Biochemist: What are the target and the starting design?

Structural biologist: The target is a bacterial CENP-V/GFA domain-containing protein, and the binder is a 64-residue minibinder.

Target: MTDTTHQSARMLAGRCLCGAVHYAVTDAFRYAANCHCTDCRRTTGSAFKPFAGIEREQFAVTEGADQLRFYGDDNAHDARCGQCASFLYSVVRDGAYVHVALGSLADEPTIRPSEHIFVGSKAPWFTITDDLPQYWAHVADGPPINR

Starting design: QDKEEAERIIREGRRLLRKSRNTLPLSKKEYKRIKKRLNRLIKELKKNPSKAQLYKWKIHRLFM

Co-folded model of the target and the binder:
Amino acid sequence: MTDTTHQSARMLAGRCLCGAVHYAVTDAFRYAANCHCTDCRRTTGSAFKPFAGIEREQFAVTEGADQLRFYGDDNAHDARCGQCASFLYSVVRDGAYVHVALGSLADEPTIRPSEHIFVGSKAPWFTITDDLPQYWAHVADGPPINR
Amino acid sequence: QDKEEAERIIREGRRLLRKSRNTLPLSKKEYKRIKKRLNRLIKELKKNPSKAQLYKWKIHRLFM
């Protein structure tokens, strides 16, 4: 008998604080980063937004879609629970990708953030203590500033 | 003022497009799609300069 192990990605569950909105996403994120841009700081009220990106087809709201509140349009938006205001995900790259807010996951993903981006607008009251590459802005804008 | 801010946003969007070929893992098809969307957003921004911050946000979302 041939013992063939089929690789299948498990599904991760995520939800808002109050439980009105649930989503599912495949544990197959393409990338993950900590974004320090001023938009991310302002929308989260945090020093940075830790997120992971995946193709839109791998993400689905499973409960409470009618409870979602959006900033933006169909091709580019941030999504929150309309009841508790939890920040859940963003739609980016003209609707092709979802950036899941890592803190909204109920199951732990395999991926970890591999870099800090937009460190040029990092909060002065926060200190990065890991050894990850730090990019001033987009990765496109140059090499990491700490390498 | 709105018109000047819109022009600044347009220059930034075009800069991001030029650099994206080296830093995002985009196929030729994906690059063309993003370029077409950027051009549409630029046209809309020019018609609606008072909405400059919204278009700035949308343009940045193309390259996140």

All structures and binding changes here are computed, and none is confirmed by measurement. The binder's third helix lays W57 against target Y71 and H77, while its K58 and R61 pair with target D73 and D78. From the second helix, R33 and R37 converge on target D94. From the first, R15 and K19 reach target D141.

Biochemist: What does R61→K do?

Structural biologist: It is predicted to stabilize the complex. Lysine keeps the salt bridge to target D78 and the backbone hydrogen bond to R93, and its packing shifts from V92 toward A76. Binder W57 also gains contact with target G72. The slimmer cation may simply fit better. This becomes the baseline.

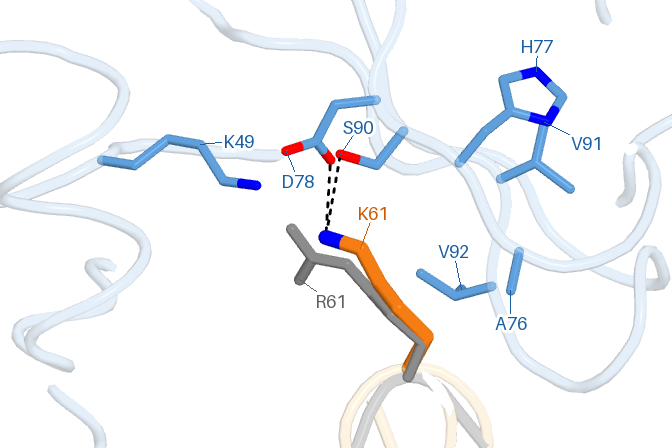
R61→K near target A76, D78 and V92, with the old side chain gray, the new one orange and target residues blue. These views use one predicted model apiece and draw its polar contacts as dashes; the text counts only contacts that most of the models share.

Biochemist: And M64→N, at the binder's C-terminus?

Structural biologist: That swap is predicted to destabilize the complex. The backbone hydrogen bonds to target R93 and H99 survive, but asparagine loses methionine's packing against H99, and binder H60 leaves target F118. A short polar group probably fills this largely nonpolar site poorly.

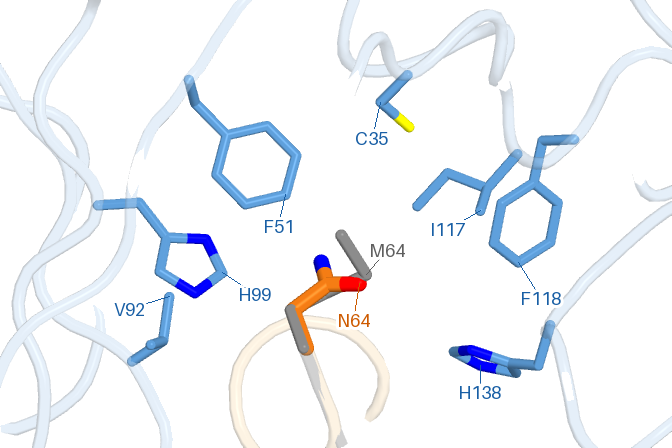
M64→N among target V92, H99 and F118.

Biochemist: What about L54→K in the third helix?

Structural biologist: Predicted stability is about the same. Leucine only grazes target Y71 and lysine finds no lasting partner, so little is given up.

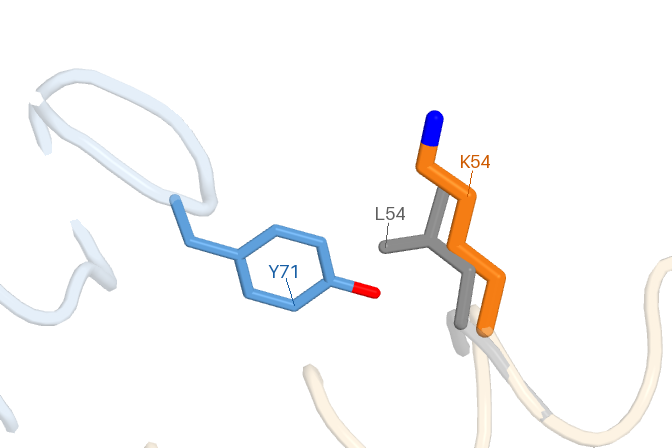
L54→K beside target Y71.

Biochemist: How does L62→W/F63→K fare?

Structural biologist: It is predicted to destabilize the complex severely, and the binder can no longer be placed reliably. In the baseline, L62 rests against target D94 and F63 brushes H138. Added bulk or the new charge could be responsible, but the two can't be separated.

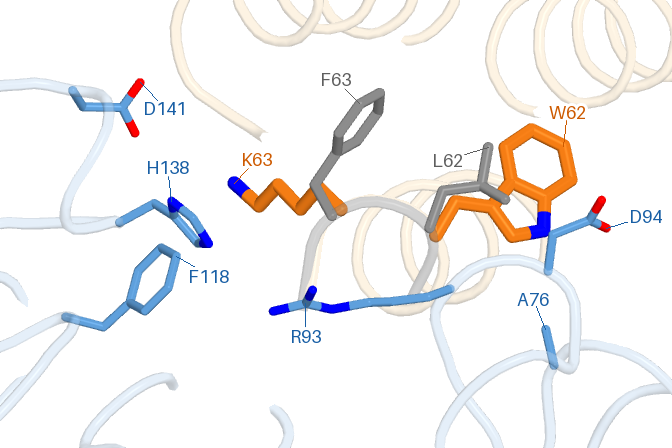
L62→W/F63→K with target R93, D94, F118 and H138.

Biochemist: And L24→T, in the loop after the first helix?

Structural biologist: No real change is predicted. Leucine's contact with target R93 is marginal, and threonine has no consistent contact.

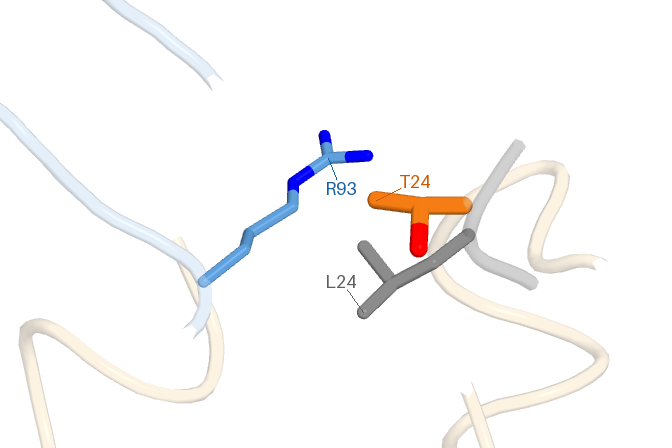
L24→T near target R93.

Biochemist: What happens with R15→L/R37→Q?

Structural biologist: The prediction stays level. The salt bridges to target D141 and D94 both go, though glutamine still lies against D94. Binder L24 gains target H138, and the M64 backbone bonds to target Y31. Either these compensate or those bridges are worth little.

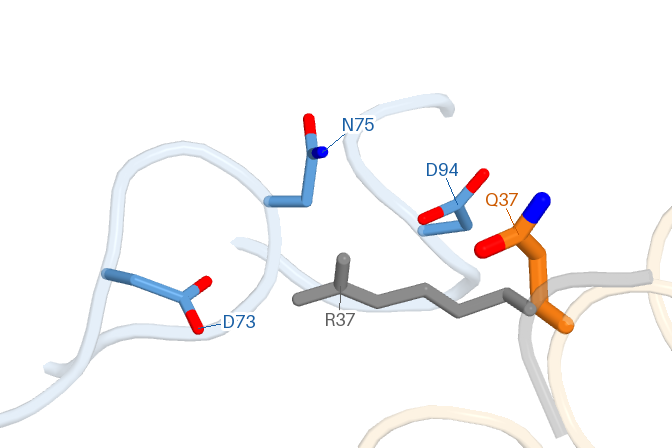
R37→Q near target D73, N75 and D94.

Biochemist: And R15→M/K58→R?

Structural biologist: This pair is predicted to destabilize the complex. Methionine drops the bridge to target D141, but so does leucine in the neutral variant before it. R58 keeps the bridge to target D73 and adds packing there, and binder L54 gains target Y71. The contacts don't explain the loss.

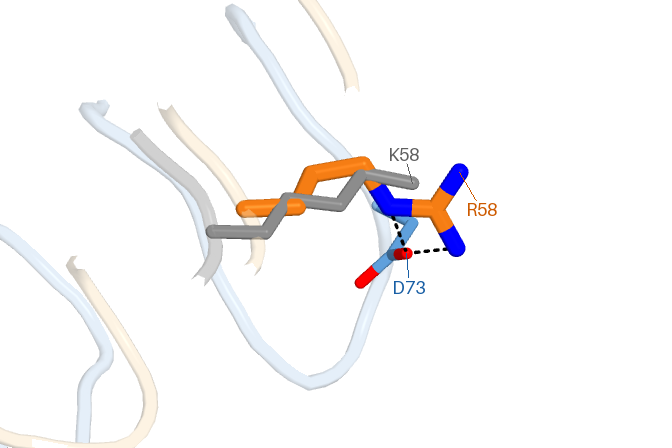
K58→R beside target D73.

Biochemist: What about R37→D/K58→V?

Structural biologist: Strong destabilization is predicted, with no trustworthy binding arrangement. The swaps remove the cations facing target D94 and D73 and put a carboxylate near D94. Repulsion on this acidic surface is a plausible cause, though neither swap is isolated.

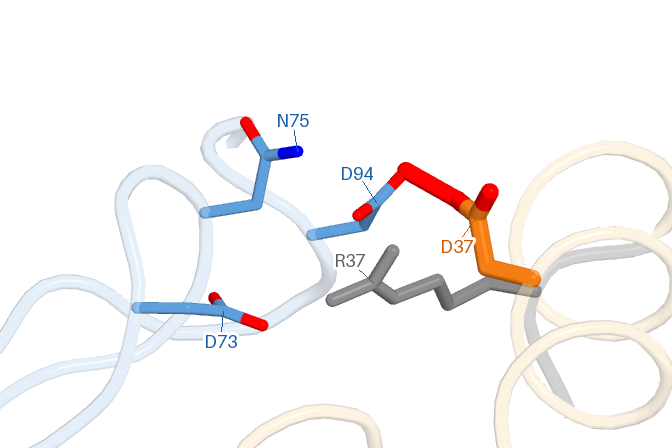
R37→D near target D73, N75 and D94.

Biochemist: And R15→Y/L26→F?

Structural biologist: Modelled stability hardly moves. Tyrosine trades the salt bridge for a glancing contact with target D141, and phenylalanine skims target R93 as leucine does. The R15 bridge again looks dispensable.

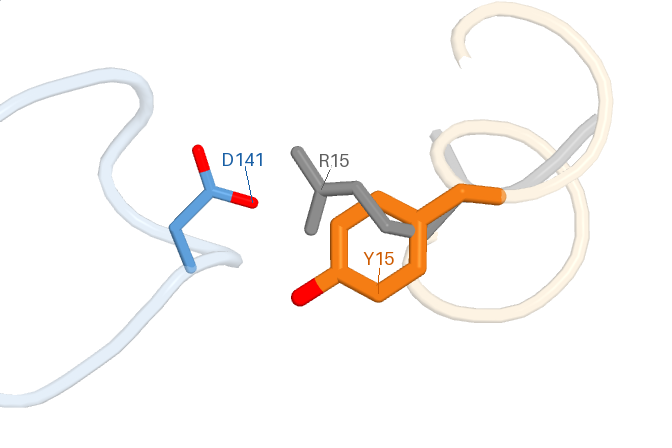
R15→Y beside target D141.

Biochemist: What does L62→Y do by itself?

Structural biologist: It is predicted to destabilize the complex. Tyrosine still meets target D94, but binder H60 loses target F118, and binder M64 loses its packing on V92 and H99. A large ring here seems to dislodge the C-terminal end, which would also fit the tryptophan variant.

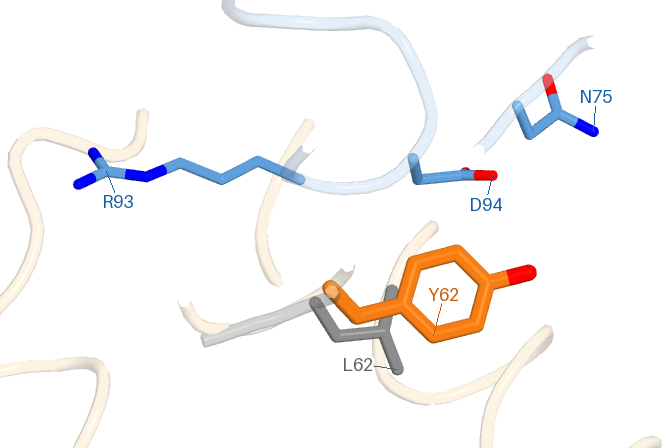
L62→Y near target N75, R93 and D94.

Biochemist: How about E30→L/L54→Y?

Structural biologist: Together they are predicted to stabilize the complex greatly. In the second helix, a glutamate that just reaches target Y97 becomes a leucine seated on A96. Y54 presses against target Y71, which leucine only grazes. Binder R33 and W57 lose some packing, but two marginal contacts become solid nonpolar ones, which likely explains the gain. Both swaps enter the baseline, with the credit shared.

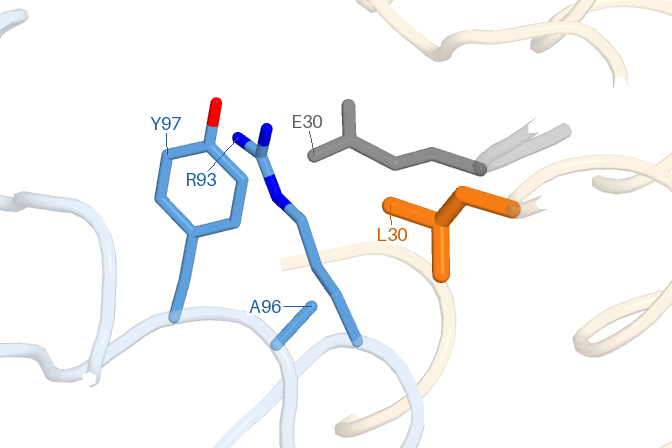
E30→L near target R93, A96 and Y97.

Biochemist: And R33→Y/R37→H?

Structural biologist: A large destabilization is predicted. Both new residues hydrogen-bond to target D94, but the arginines' salt bridges are gone. Binder R40 takes up a bridge to D94, while binder L30, I34 and Y54 lose their packing on target A96, R93 and Y71. The binder appears to shift at the expense of those contacts.

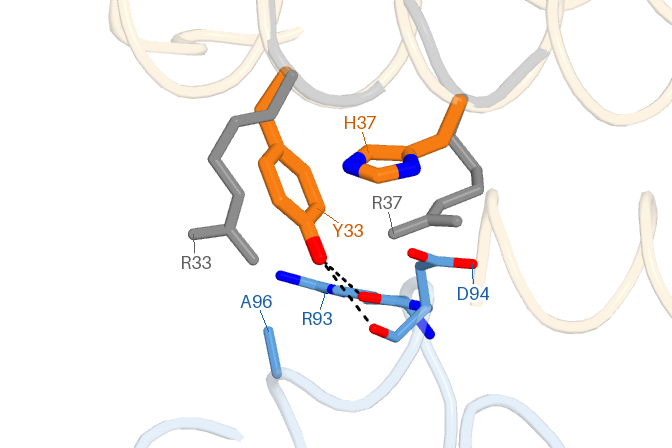
R33→Y/R37→H near target R93, D94 and A96, with the old binder laid onto the new pose.

Biochemist: What about R33→H/W57→V?

Structural biologist: This is predicted to destabilize the complex sharply. Histidine gives up the salt bridge and backbone hydrogen bond at target D94. Valine scarcely reaches the site tryptophan covers, formed by target D39, Y71, G72 and H77. Two anchors seem to weaken at once, despite a new bridge from binder R37 to target D73.

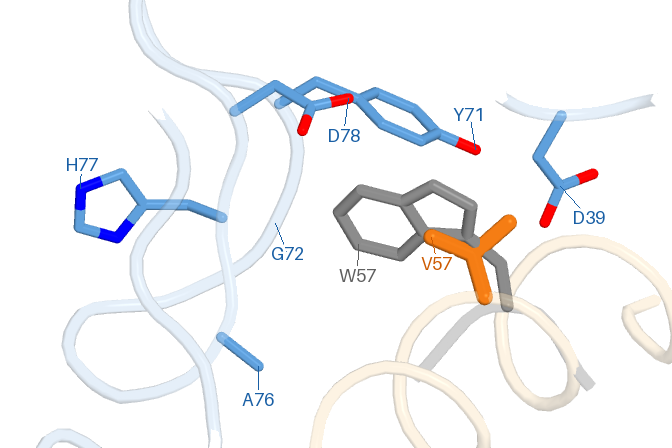
W57→V among target D39, Y71, G72 and H77.

Biochemist: And K58→R/K61→Y?

Structural biologist: The predicted effect is neutral. R58 keeps the bridge to target D73 and adds contact with A76. Y61 replaces the salt bridge to target D78 with a hydrogen bond and still lies against A76 and V92. So position 61 may not need a charge if it keeps that packing and a bond to D78.

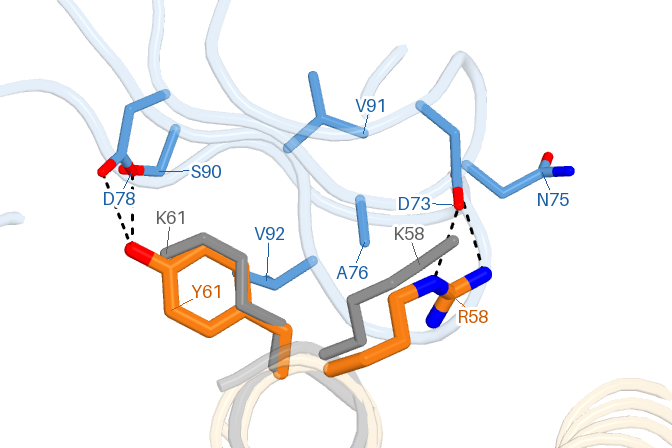
K58→R/K61→Y near target D73, A76, D78 and V92.

Biochemist: What comes of K19→N/R37→M?

Structural biologist: Stability is predicted to be essentially unchanged. Asparagine bonds to the backbone of target A140, which lysine now only brushes. Methionine stays against target D94 without a salt bridge, much as glutamine does. With binder R33 in place, the charge at 37 seems optional.

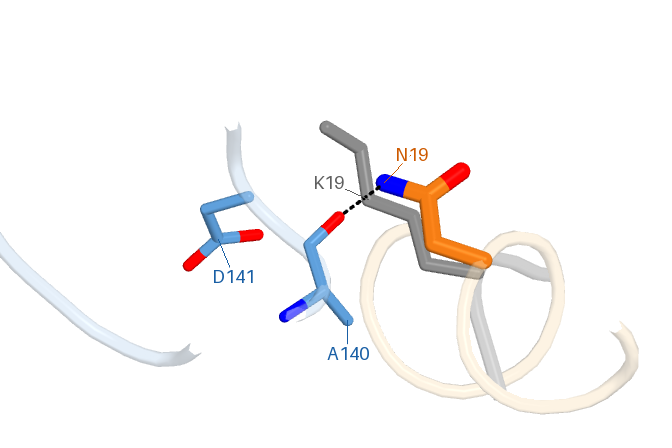
K19→N near target A140 and D141.

Biochemist: And L30→E/K61→Q?

Structural biologist: They are predicted to destabilize the complex heavily. Restoring glutamate forfeits the packing on target A96. Glutamine keeps A76 and the backbone bond to R93, but loses D78, H77 and V92. Binder H60 and M64 also lose packing. Either swap, or both, could account for the drop.

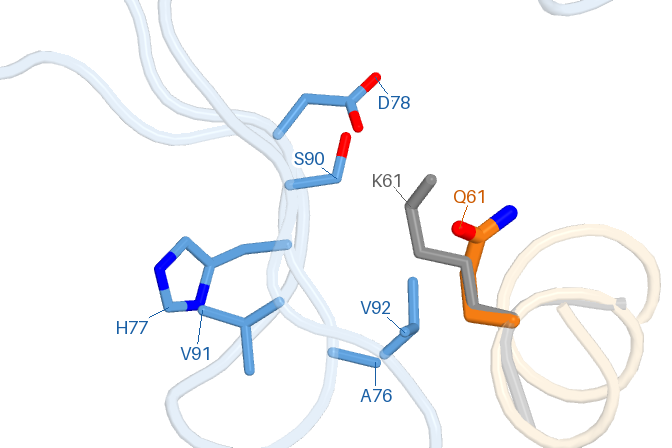
K61→Q near target A76, H77, D78 and V92.

Biochemist: What about R33→M/K58→E?

Structural biologist: The complex is predicted to be destabilized. Methionine cannot make arginine's polar bonds to target D94. Glutamate gains contact with target A76 but sets a negative charge beside D73, presumably turning attraction into repulsion.

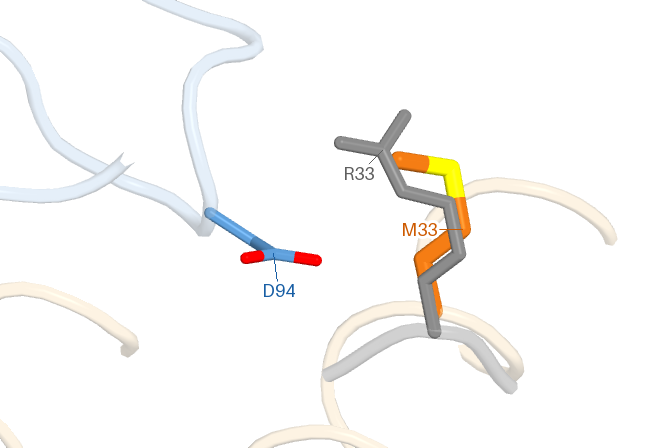
R33→M beside target D94.

Biochemist: And A52→K in the third helix?

Structural biologist: It makes no appreciable difference to the prediction. Neither side chain holds any contact with the target.

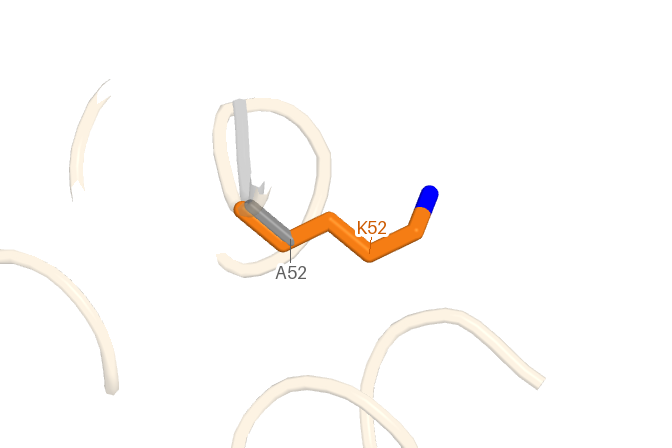
A52→K, with no target residue close enough to be drawn.

Biochemist: How does L16→R/W57→F turn out?

Structural biologist: It is predicted to stabilize the complex. R16 lightly touches target F118 and H138, where leucine by now has no stable contact. Phenylalanine keeps target Y71 and H77, adds D78, and releases D39 and G72. Binder Y54 now packs against G72 and bonds to its backbone, and binder K58 gains target A76. The smaller ring may let its neighbors settle closer, though R16 could contribute. Both swaps are kept.

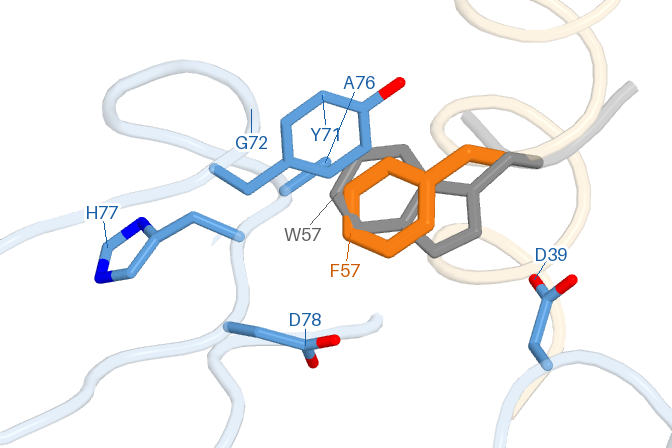
W57→F among target Y71, G72, H77 and D78.

Biochemist: Which design is best overall?

Structural biologist: That one, carrying L16→R/E30→L/L54→Y/W57→F/R61→K. Its interface is modelled with confidence, and its complex is predicted to be far more stable than the starting one.

Final design: QDKEEAERIIREGRRRLRKSRNTLPLSKKLYKRIKKRLNRLIKELKKNPSKAQYYKFKIHKLFM

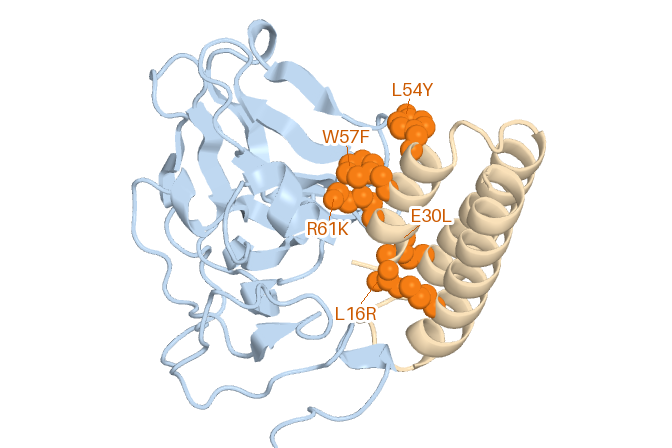
The whole final complex, with the target pale blue, the binder pale orange and side chains that differ from the start as orange spheres.

Biochemist: So what does this target want from a binder?

Structural biologist: The predictions favor nonpolar packing supported by cations facing the target's aspartates. On the binder, that means aromatics at 54 and 57 against target Y71 and H77, leucine at 30 on A96, and methionine at 64 against V92 and H99. They favor R33 at target D94, a positive residue at 58 for D73, and a residue at 61 that both packs and bonds to D78, with lysine preferred to arginine. Positions 15, 19, 24, 26 and 52 look tolerant, and 37 accepts glutamine or methionine.

They disfavor large rings at 62 and a short polar residue at 64. Acidic residues at 30, 37 or 58, a small side chain at 57 and replacing R33 also look best avoided, although that evidence comes only from paired swaps.